Target, YdhG-like domain-containing protein from Cytophagales: MATNKTTETNQSVTDFINAVADETKRIDSFRIVELMQIQTGFEPKMWGASIVGFGSYHYKYDSGREGNAPLVGFSPRANALTLYLGTFERKDELLQKLGKHKIGKGCVYIKNLRDVDADVLKEMVTLSVKRSL

Starting binder, a nanobody numbered sequentially along its chain: QVQLVETGGGLVQAGGSLRLSCAASGNIKYPFYMGWYRQAPGKQRELVAAILGASYIEYADSVQGRFTISRDNAKNAVYLQMNSLTPEDTAVYFCNARVVLRDGPNRLFEYWGQGTQVTVSS

Predicted structure:
């Protein structure tokens, strides 16, 4: 999480994804919602304007700044689908098996779902949620 | 609002088998994590086996190949088939579940059973 200002909202996830102009990105986004919902059991929720998140956890920094964040999520962006996956022991191993991606600060970028192994992505989502325990 | 009930413990001779069952009841939408931990006298509780998400399974190294975890989604139940038992498997076995609740906040809630004793005699 880059900031603590992103919060869960009551905005429709379906409406948000339907407004994504690129057809491939829109289709991939609905598939990611299904994947994350099945693997985690959480209902998809909007976080801020553009993040689709699953689950929630509370954080508090040493500065005293605190808030809530999704356990996993994604955001369709102009140049990529941004995956918000947590840190867990086997993450580097699974990234090597995932397929085409780029690593950012606290996120993983993919261009299309067809570029990645769905079973590896499912495992990464599951292990991301497990870390909250 | 969630209860875990373990059954299937008991006394068995070395080389024998037992099957543990854990049924979860209550307002469970999705049992994200269900599994078994064990604690022998004077030792720390340790993971034995767990099922996470749709089908991800973990086993402790010490039980791999001898124990099999399985799940019945319709009953919110998890099972541990324990084969080739040795006295070192003697412990209290605890069911653990981390679940998404119906009509609850969008996070995981953790529950433990009361434990069932497994005793393996030589």
């Amino acid at each position: 999480m880059a900031t603590n200002k992103t919060t869960e909202t009551n905005q429709s996830v379906t409406d948000f994804i339907n407004a994504v102009a690129d057809e491939t990105k829109r289709i991939d986004s609905f598939r990611i919602v299904e994947l994350m919902q099945i693997q985690t059991g959480f209902e998809p929720k909007m976080w801020g304007a553009s993040i689709v998140g699953f689950g929630s956890y509370h954080y508090k920094y040493d500065s005293g700044r605190e808030g809530n964040a999704p356990l996993v999520g994604f955001s369709p962006r102009a140049n990529a689908l941004t995956l918000y996956l947590g840190t867990f022991e086997r993450k580097d191993e699974l990234l090597q098996k995932l397929g085409k991606h780029k690593i950012g600060k606290g996120c993983v970028y993919i261009k299309n779902l067809r570029d990645v192994d769905a079973d590896v992505l499912k495992e990464m989502v599951t292990l991301s949620v497990k870390r909250s325990l | 609002q969630v209860q875990l009930v373990e059954t299937g413990g008991g006394l068995v001779q070395a080389g024998g088998s037992l099957r543990l069952s854990c049924a979860a009841s209550g307002n469970i939408k999705y049992p994200f994590y269900m599994g078994w931990y064990r604690q022998a006298p004077g030792k720390q509780r340790e993971l034995v086996a767990a099922i996470l998400g749709a089908s991800y399974i973990e086993y402790a190294d010490s039980v791999q190949g001898r124990f099999t975890i399985s799940r019945d989604n319709a009953k919110n139940a998890v099972y541990l088939q324990m084969n080739s038992l040795t006295p070192e498997d003697t412990a209290v076995y605890f069911c653990n579940a981390r679940v998404v609740l119906r009509d609850g906040p969008n996070r995981l809630f953790e529950y433990w059973g009361q434990g069932t004793q497994v005793t393996v005699s030589s």

Every structure and every effect on binding described here is computed, not measured in an experiment.

### Round 1: A54P + N106S

Together, these mutations are expected to help, and both carry forward into the incumbent. Position 54 is in CDR2, where the binder's Ala54 only grazes target Gln39; Pro54 packs against Ile38 and Gln39. In CDR3, Asn106 lies against Phe42, and its side chain hydrogen-bonds to the backbone of Glu43. Ser106 gives up that bond but keeps the Phe42 contact, adds Gly55, and preserves the backbone pairing with Ser56. Elsewhere, Lys29 loses a hydrogen bond to the Gly41 backbone. Proline's larger nonpolar surface probably contributes to the gain, though the two changes are not separated.

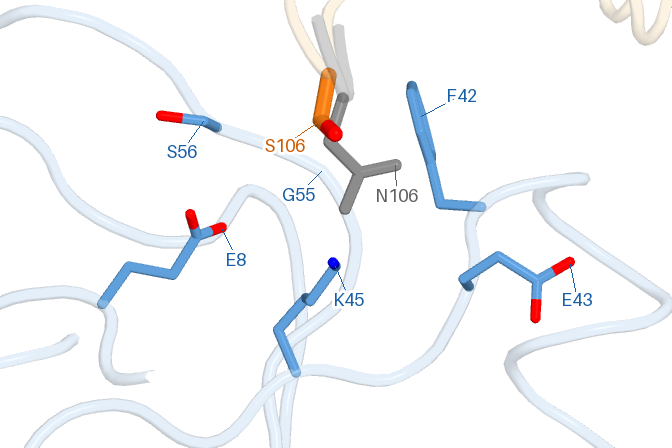
N106S, with the old side chain in gray, the new one in orange and target residues including Phe42, Glu43, Gly55 and Ser56 in blue. Throughout, dashed lines are the polar contacts of just the one model drawn; a bond that most other predictions lack is treated as absent in the text.

### Round 2: F32Y + S106R

Predicted binding is sharply reduced, so the incumbent stays as it is. Phe32, in CDR1, packs its ring against the target's Thr40, Thr126 and Val129, while Ser106 in CDR3 fits beside Phe42 and Gly55 and pairs through its backbone with Ser56. With both residues replaced, the model finds no placement it can trust, so the new contacts cannot be read. Arginine is far larger than serine and charged, which may be hard to fit at 106, but the tyrosine could also be at fault.

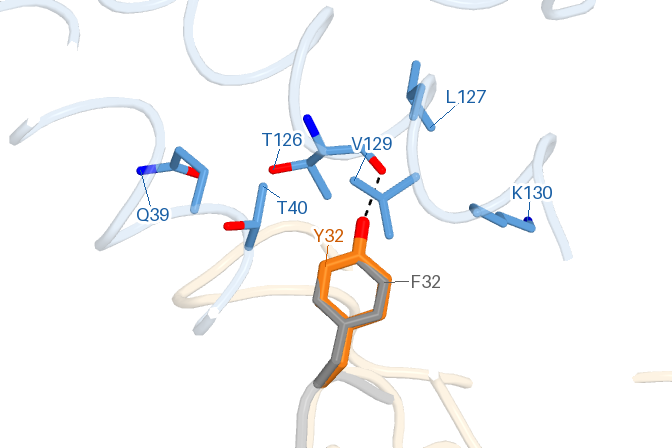
F32Y, shown with target residues Thr40, Thr126, Val129 and Lys130.

### Round 3: L52S + G53D

This CDR2 pair is predicted to be very harmful and is not kept. In the incumbent, Leu52 packs on Thr126 and Lys130 of a target helix, and neighboring Gly53 just grazes Gln39. The modelled complex loses its reliable placement once both change. Serine is short and polar, so it likely cannot replace leucine's nonpolar contact; what the aspartate adds to the damage is unknown.

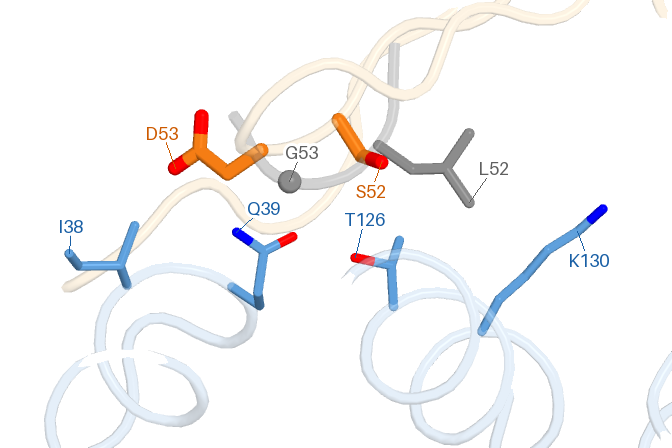
L52S and G53D laid onto the earlier design's pose, near target residues Ile38, Gln39, Thr126 and Lys130.

### Round 4: L52T + R107Q

The double mutant underperforms badly in silico, and the incumbent is retained. Leu52 again supplies the contact with Thr126 and Lys130. Arg107, in CDR3, has only marginal contact with Phe42 and Ser56. As before, no dependable bound arrangement emerges. Threonine is smaller and more polar than leucine, so a weakened nonpolar contact is a plausible cause, with the caveat that R107Q is present too.

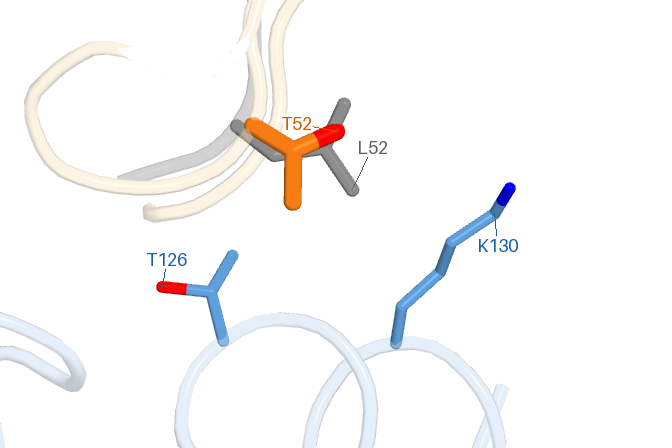
L52T laid onto the earlier design's pose, beside target residues Thr126 and Lys130.

### Round 5: L52I + R98N

Here the model favors the change: binding is predicted to improve, and both mutations join the incumbent. Ile52 keeps the CDR2 contacts with Thr126 and Lys130. In CDR3, Asn98 still packs on Leu133, as Arg98 does before it. Around them, Phe32 gains contact with Lys130 and Tyr33 with Leu133. Isoleucine matches leucine in size and nonpolar character, which probably explains why the 52 contact survives. The source of the gain itself is not isolated.

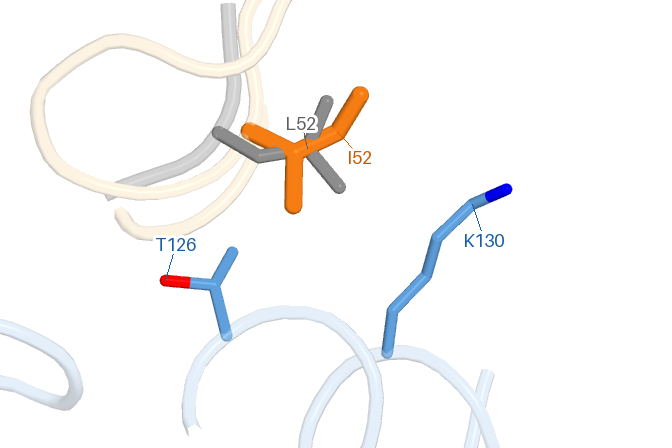
L52I, shown with target residues Thr126 and Lys130.

### Round 6: Y30K + Y33N

By the model, this version is much less likely to bind, and the incumbent stands. Both positions are in CDR1. Tyr30 packs on Thr40 and Gly41; Lys30 keeps Gly41, loses Thr40, and forms a side-chain hydrogen bond to the backbone of Ile38. Tyr33 packs on Leu133, which Asn33 hardly reaches. Phe32 picks up Leu133, and Ser106 adds a backbone hydrogen bond to Ser56, yet neither rescues the design. Replacing two aromatic rings with polar side chains likely costs more than the new bonds return.

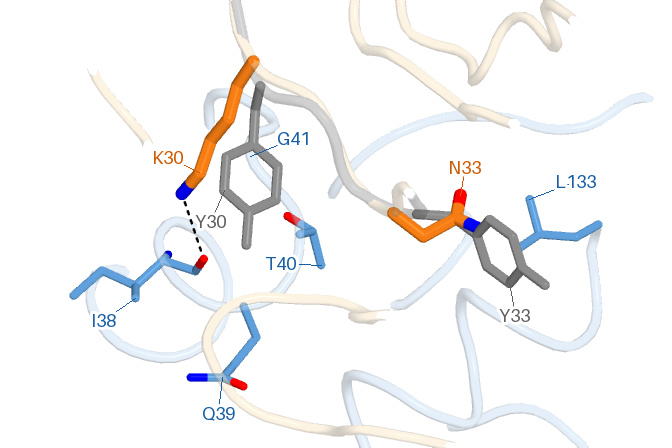
Y30K and Y33N, with target residues Ile38, Thr40, Gly41 and Leu133.

### Round 7: Y30S + E58W

A large loss is predicted, and neither mutation is adopted. Ser30 in CDR1 retains only a slight touch on Gly41 where Tyr30 packs on Thr40 and Gly41. In CDR2, Glu58 forms a salt bridge with target Lys130; Trp58 has no lasting contact with the target. Phe32 and Ser106 gain the same contacts as in the previous round, again without compensating. Tryptophan carries no charge to pair with the lysine, a likely part of the cost, alongside the lost tyrosine.

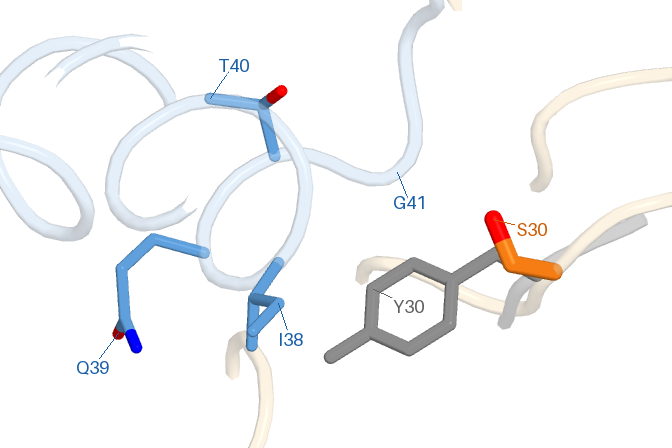
Y30S, shown with target residues Ile38, Gln39, Thr40 and Gly41.

### Round 8: Y30S + Y33R

This pair is expected to hurt, though less severely than the last, and the incumbent is unchanged. Ser30 now hydrogen-bonds through its side chain to the backbone of Gly41 but no longer packs on Thr40. Arg33 still packs on Leu133, as Tyr33 does. At a distance, CDR2 residue Tyr56 loses its hydrogen bond to Arg90. The small serine offers much less surface than tyrosine, a reasonable suspect, but the arginine and the Tyr56 loss remain possible contributors.

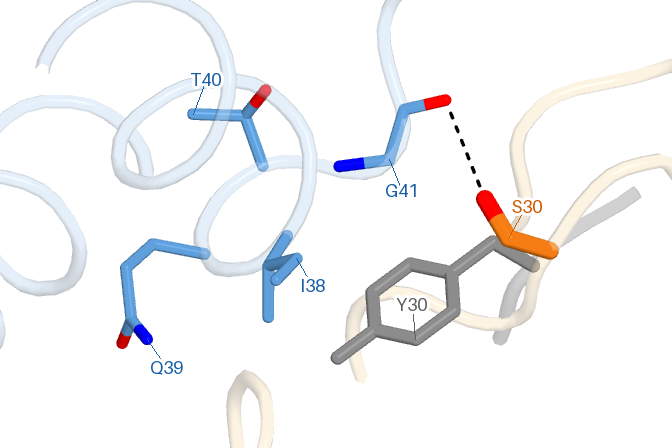
Y30S, shown with target residues Ile38, Gln39, Thr40 and Gly41.

### Round 9: N98K + V100I

Predicted binding is essentially unchanged, so these CDR3 mutations are not carried forward. Lys98 packs on Leu133 just as Asn98 does. Ile100 keeps Val100's contact with Phe42 and extends to Gly41. Isoleucine is only slightly larger than valine and equally nonpolar, consistent with a harmless swap. The extra contact brings no predicted benefit, although opposing small effects could be hidden in the pair.

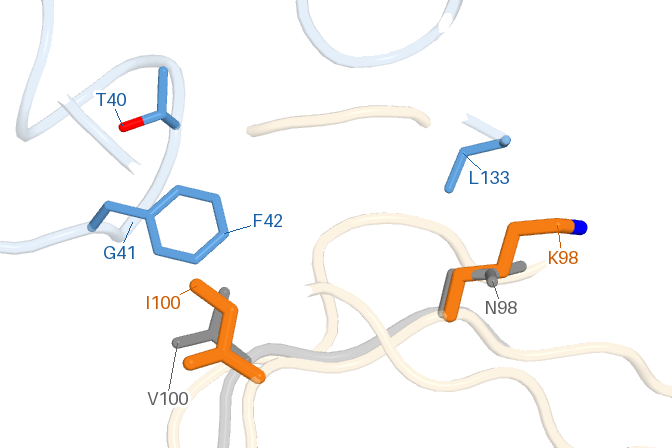
N98K and V100I, with target residues Gly41, Phe42 and Leu133.

### Round 10: K29N + N98I

The combination underperforms the incumbent in silico and is set aside. Lys29, in CDR1, packs on Glu43, forms a salt bridge with it, and hydrogen-bonds to the backbone of Gly41. Asn29 keeps only the Gly41 bond. Ile98 still packs on Leu133, and Val100 gains Gly41. Asparagine is uncharged and cannot maintain the salt bridge, which may contribute to the decline; the effect of isoleucine at 98 cannot be separated from it.

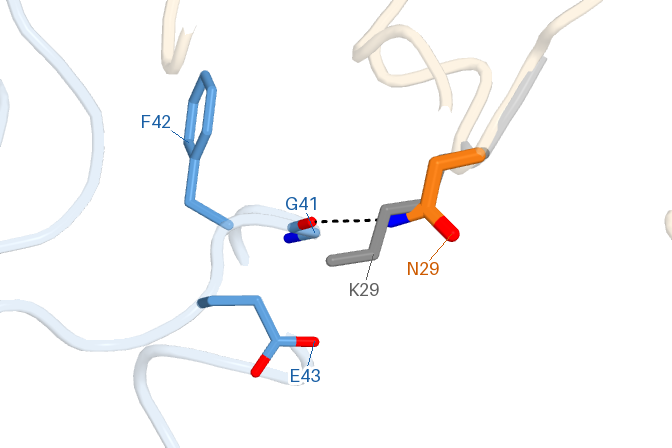
K29N, shown with target residues Gly41, Phe42 and Glu43.

### Round 11: K29N + S106T

Again the model predicts weaker binding, and the incumbent remains. Asn29 repeats the pattern just seen, holding the Gly41 backbone while losing Glu43. Thr106 retains the backbone pairing with Ser56 and the contact with Gly55, but no longer packs on Phe42. Threonine adds only a little bulk to serine, so a tight fit at 106 is possible, not established, and the lost charge pair is an equally open explanation.

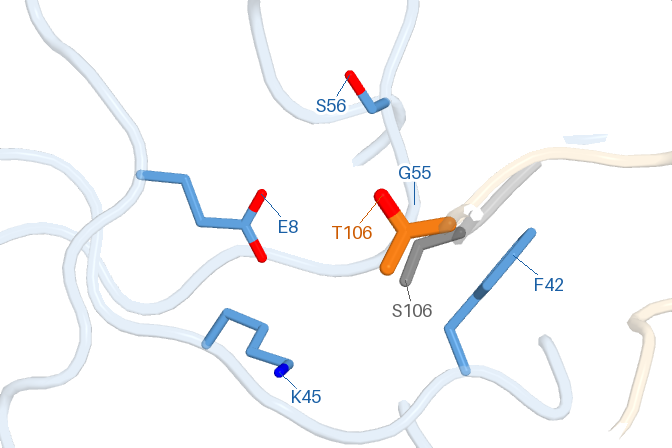
S106T, shown with target residues Phe42, Gly55 and Ser56.

### Round 12: K29S + Y33A

This one is predicted to be harmless: it performs about as well as the incumbent, which is nevertheless kept. The contact losses look substantial. Ser29 has no stable target contact, so both the Glu43 salt bridge and the Gly41 bond disappear. Ala33 hardly touches Leu133, Ile52 loses Thr126, and Tyr56 loses its bond to Arg90. The contacts do not explain why so little changes. The result does suggest that neither Lys29 nor Tyr33 is strictly required, unless one mutation masks the other's cost.

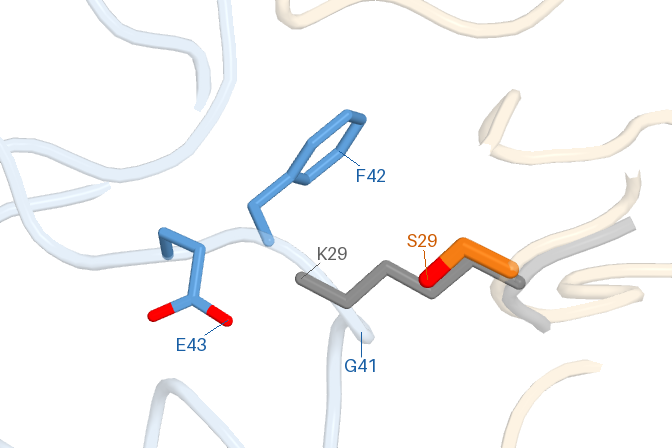
K29S, shown with target residues Gly41, Phe42 and Glu43.

### Round 13: V100A + L108F

Predicted binding falls steeply, and the incumbent holds. Both positions are in CDR3. Ala100 still packs on Phe42. Phe108 keeps Leu108's contacts with Phe42 and Leu133 and adds Leu71 and Val129. Phe32 gains Leu133 but loses Thr40, while Lys29 loses its salt bridge with Glu43. More contacts at 108 therefore do not mean a better design. Phenylalanine's bulk may disturb the surrounding fit, but the smaller alanine at 100 could also matter.

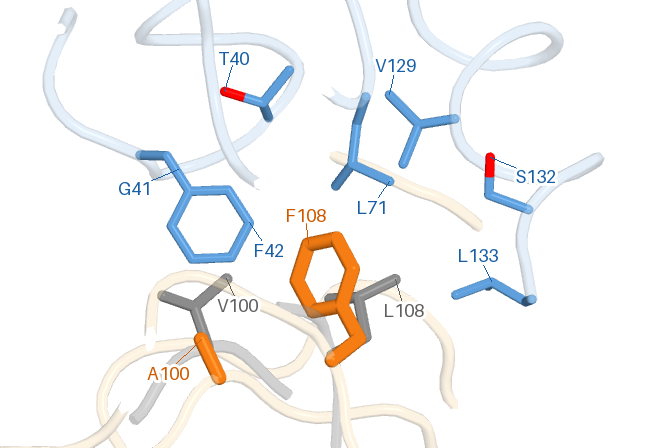
V100A and L108F, with target residues Phe42, Leu71, Val129 and Leu133.

### Round 14: F32Y + P54D

The model rates this pair far below the incumbent, so neither is accepted. Tyr32 hydrogen-bonds through its side chain to the backbones of Thr126 and Lys130 and still packs on Thr126, Val129 and Lys130, but it loses Thr40. Asp54 drops Ile38 and only skims Gln39. Val100 gains Gly41. Swapping nonpolar proline for a charged aspartate probably weakens the contact with Ile38. Whatever the new tyrosine bonds contribute, they do not offset the overall loss.

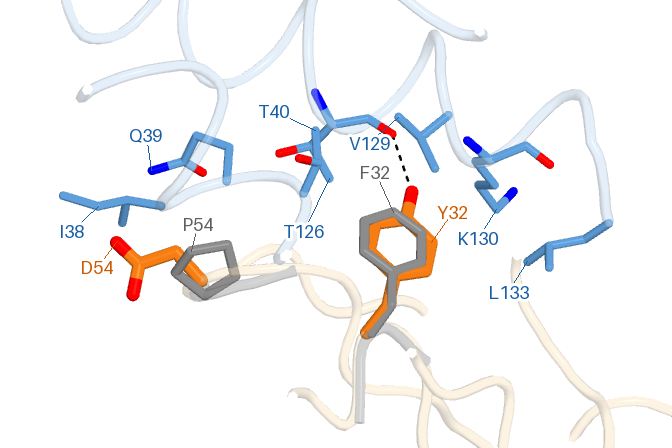
F32Y and P54D, with target residues Ile38, Gln39, Thr126 and Lys130.

### Round 15: G53I + L108N

Severe harm is predicted, and the incumbent is untouched. Gly53 in CDR2 makes only light contact with Gln39 and Thr126, whereas Leu108 in CDR3 packs on Phe42 and Leu133. The altered binder has no trustworthy modelled placement. Asparagine is polar and poorly suited to replace leucine between two nonpolar residues, a likely problem, though isoleucine's added bulk at 53 may be another.

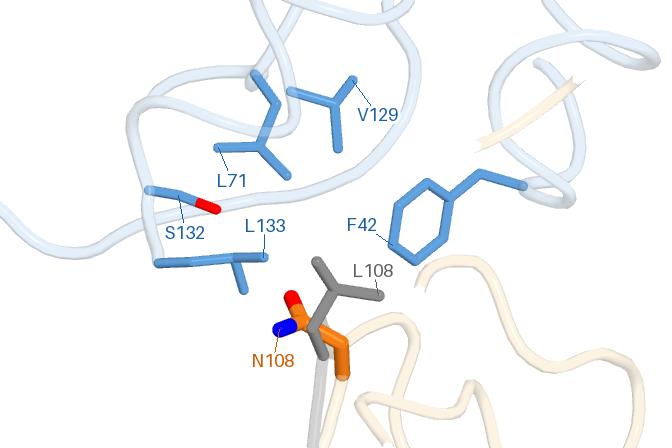
L108N laid onto the earlier design's pose, near target residues Phe42, Val129 and Leu133.

### Round 16: Y30P + I52S

This design is far less likely to bind, by the model, and the incumbent continues. Pro30 makes no stable contact in place of Tyr30's packing on Thr40 and Gly41. Ser52 barely meets Thr126 and Lys130, which Ile52 packs against. Lys29 also loses its salt bridge with Glu43, and Ser106 trades its Gly55 contact for a further backbone hydrogen bond to Ser56. Loss of nonpolar surface at 52 and of the aromatic ring at 30 both plausibly contribute.

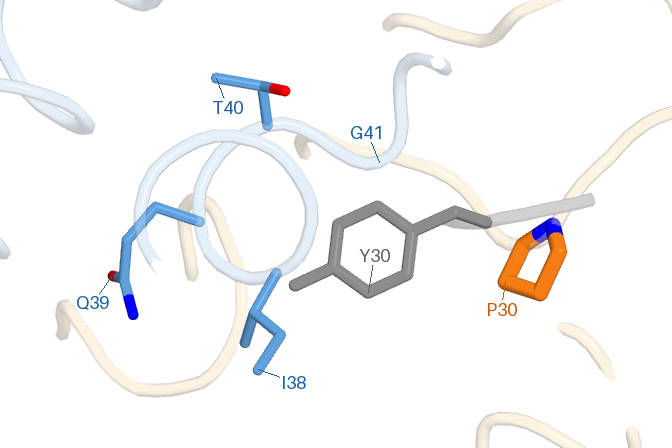
Y30P, shown with target residues Ile38, Gln39, Thr40 and Gly41.

### Round 17: Y30F + S106M

A marked drop is predicted, and the incumbent is retained. Phe30 packs on Gly41 and Phe42 but gives up Thr40. Met106 keeps Phe42 and the Ser56 backbone pairing, adds another backbone hydrogen bond to Ser56, and loses Gly55. Arg107 gains contacts with Ser56 and Asn68, while Lys29 loses its salt bridge, Phe32 loses Thr126 and Pro54 loses Ile38. Methionine's length may crowd the site, but the pair leaves the main cause unresolved.

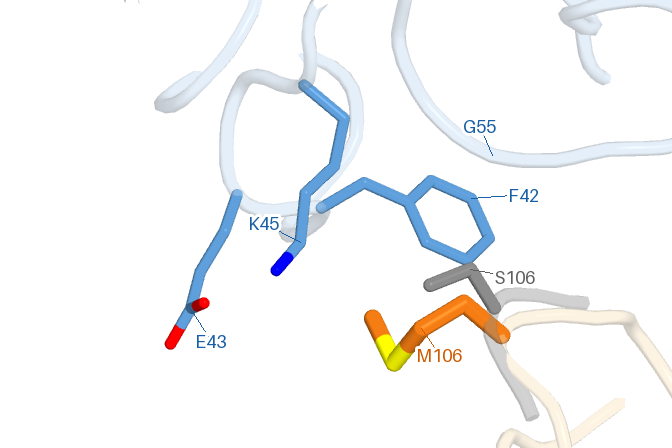
S106M, shown with target residues Phe42, Glu43, Lys45 and Gly55.

### The final design

Final binder: QVQLVETGGGLVQAGGSLRLSCAASGNIKYPFYMGWYRQAPGKQRELVAAIIGPSYIEYADSVQGRFTISRDNAKNAVYLQMNSLTPEDTAVYFCNANVVLRDGPSRLFEYWGQGTQVTVSS

The overall best is the incumbent from round 5. It differs from the start by L52I, A54P, R98N and N106S, and its predicted binding is far better than the starting design's.

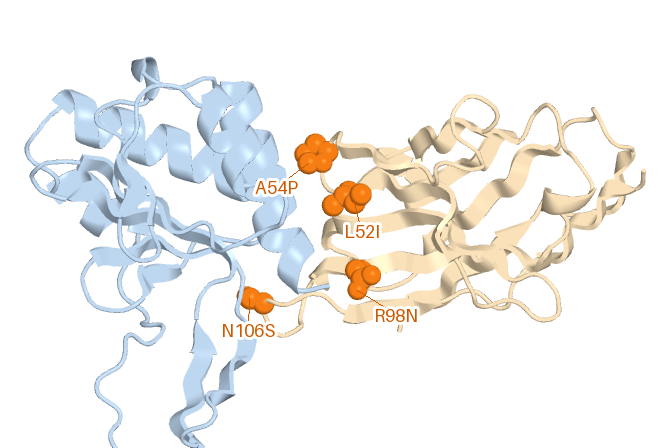
The whole final complex, with the target in pale blue, the binder in pale orange and the side chains that differ from the start as orange spheres.

### What this target wants from a binder

The predictions favor a nonpolar CDR2 contact with the target helix at Thr126 and Lys130. At binder position 52, leucine and isoleucine work, while serine and threonine appear only in designs that fall sharply. Proline at 54 suits Ile38 and Gln39; aspartate there is best avoided, though it was tried only alongside F32Y. Keep Gly53 and Glu58 as well, with less certainty, since each replacement came with another mutation.

In CDR1, keep Tyr30 against Thr40 and Gly41: lysine, serine, proline and phenylalanine all occur in losing pairs. Phe32 also looks worth keeping, as both designs with tyrosine do much worse. Lys29 can pair with Glu43, but that salt bridge seems dispensable in at least one setting, as does Tyr33's contact with Leu133.

In CDR3, a small residue at 106 appears to suit the space near Phe42 and Gly55. Serine is the best supported choice; threonine, methionine and arginine all accompany losses. Leu108 fits Phe42 and Leu133, and both polar asparagine and bulkier phenylalanine are poor bets. Valine or isoleucine is acceptable at 100, and position 98 tolerates asparagine or lysine.

Above all, do not judge a mutation by how many contacts it adds. Several designs gain hydrogen bonds or packing and are still predicted to bind worse.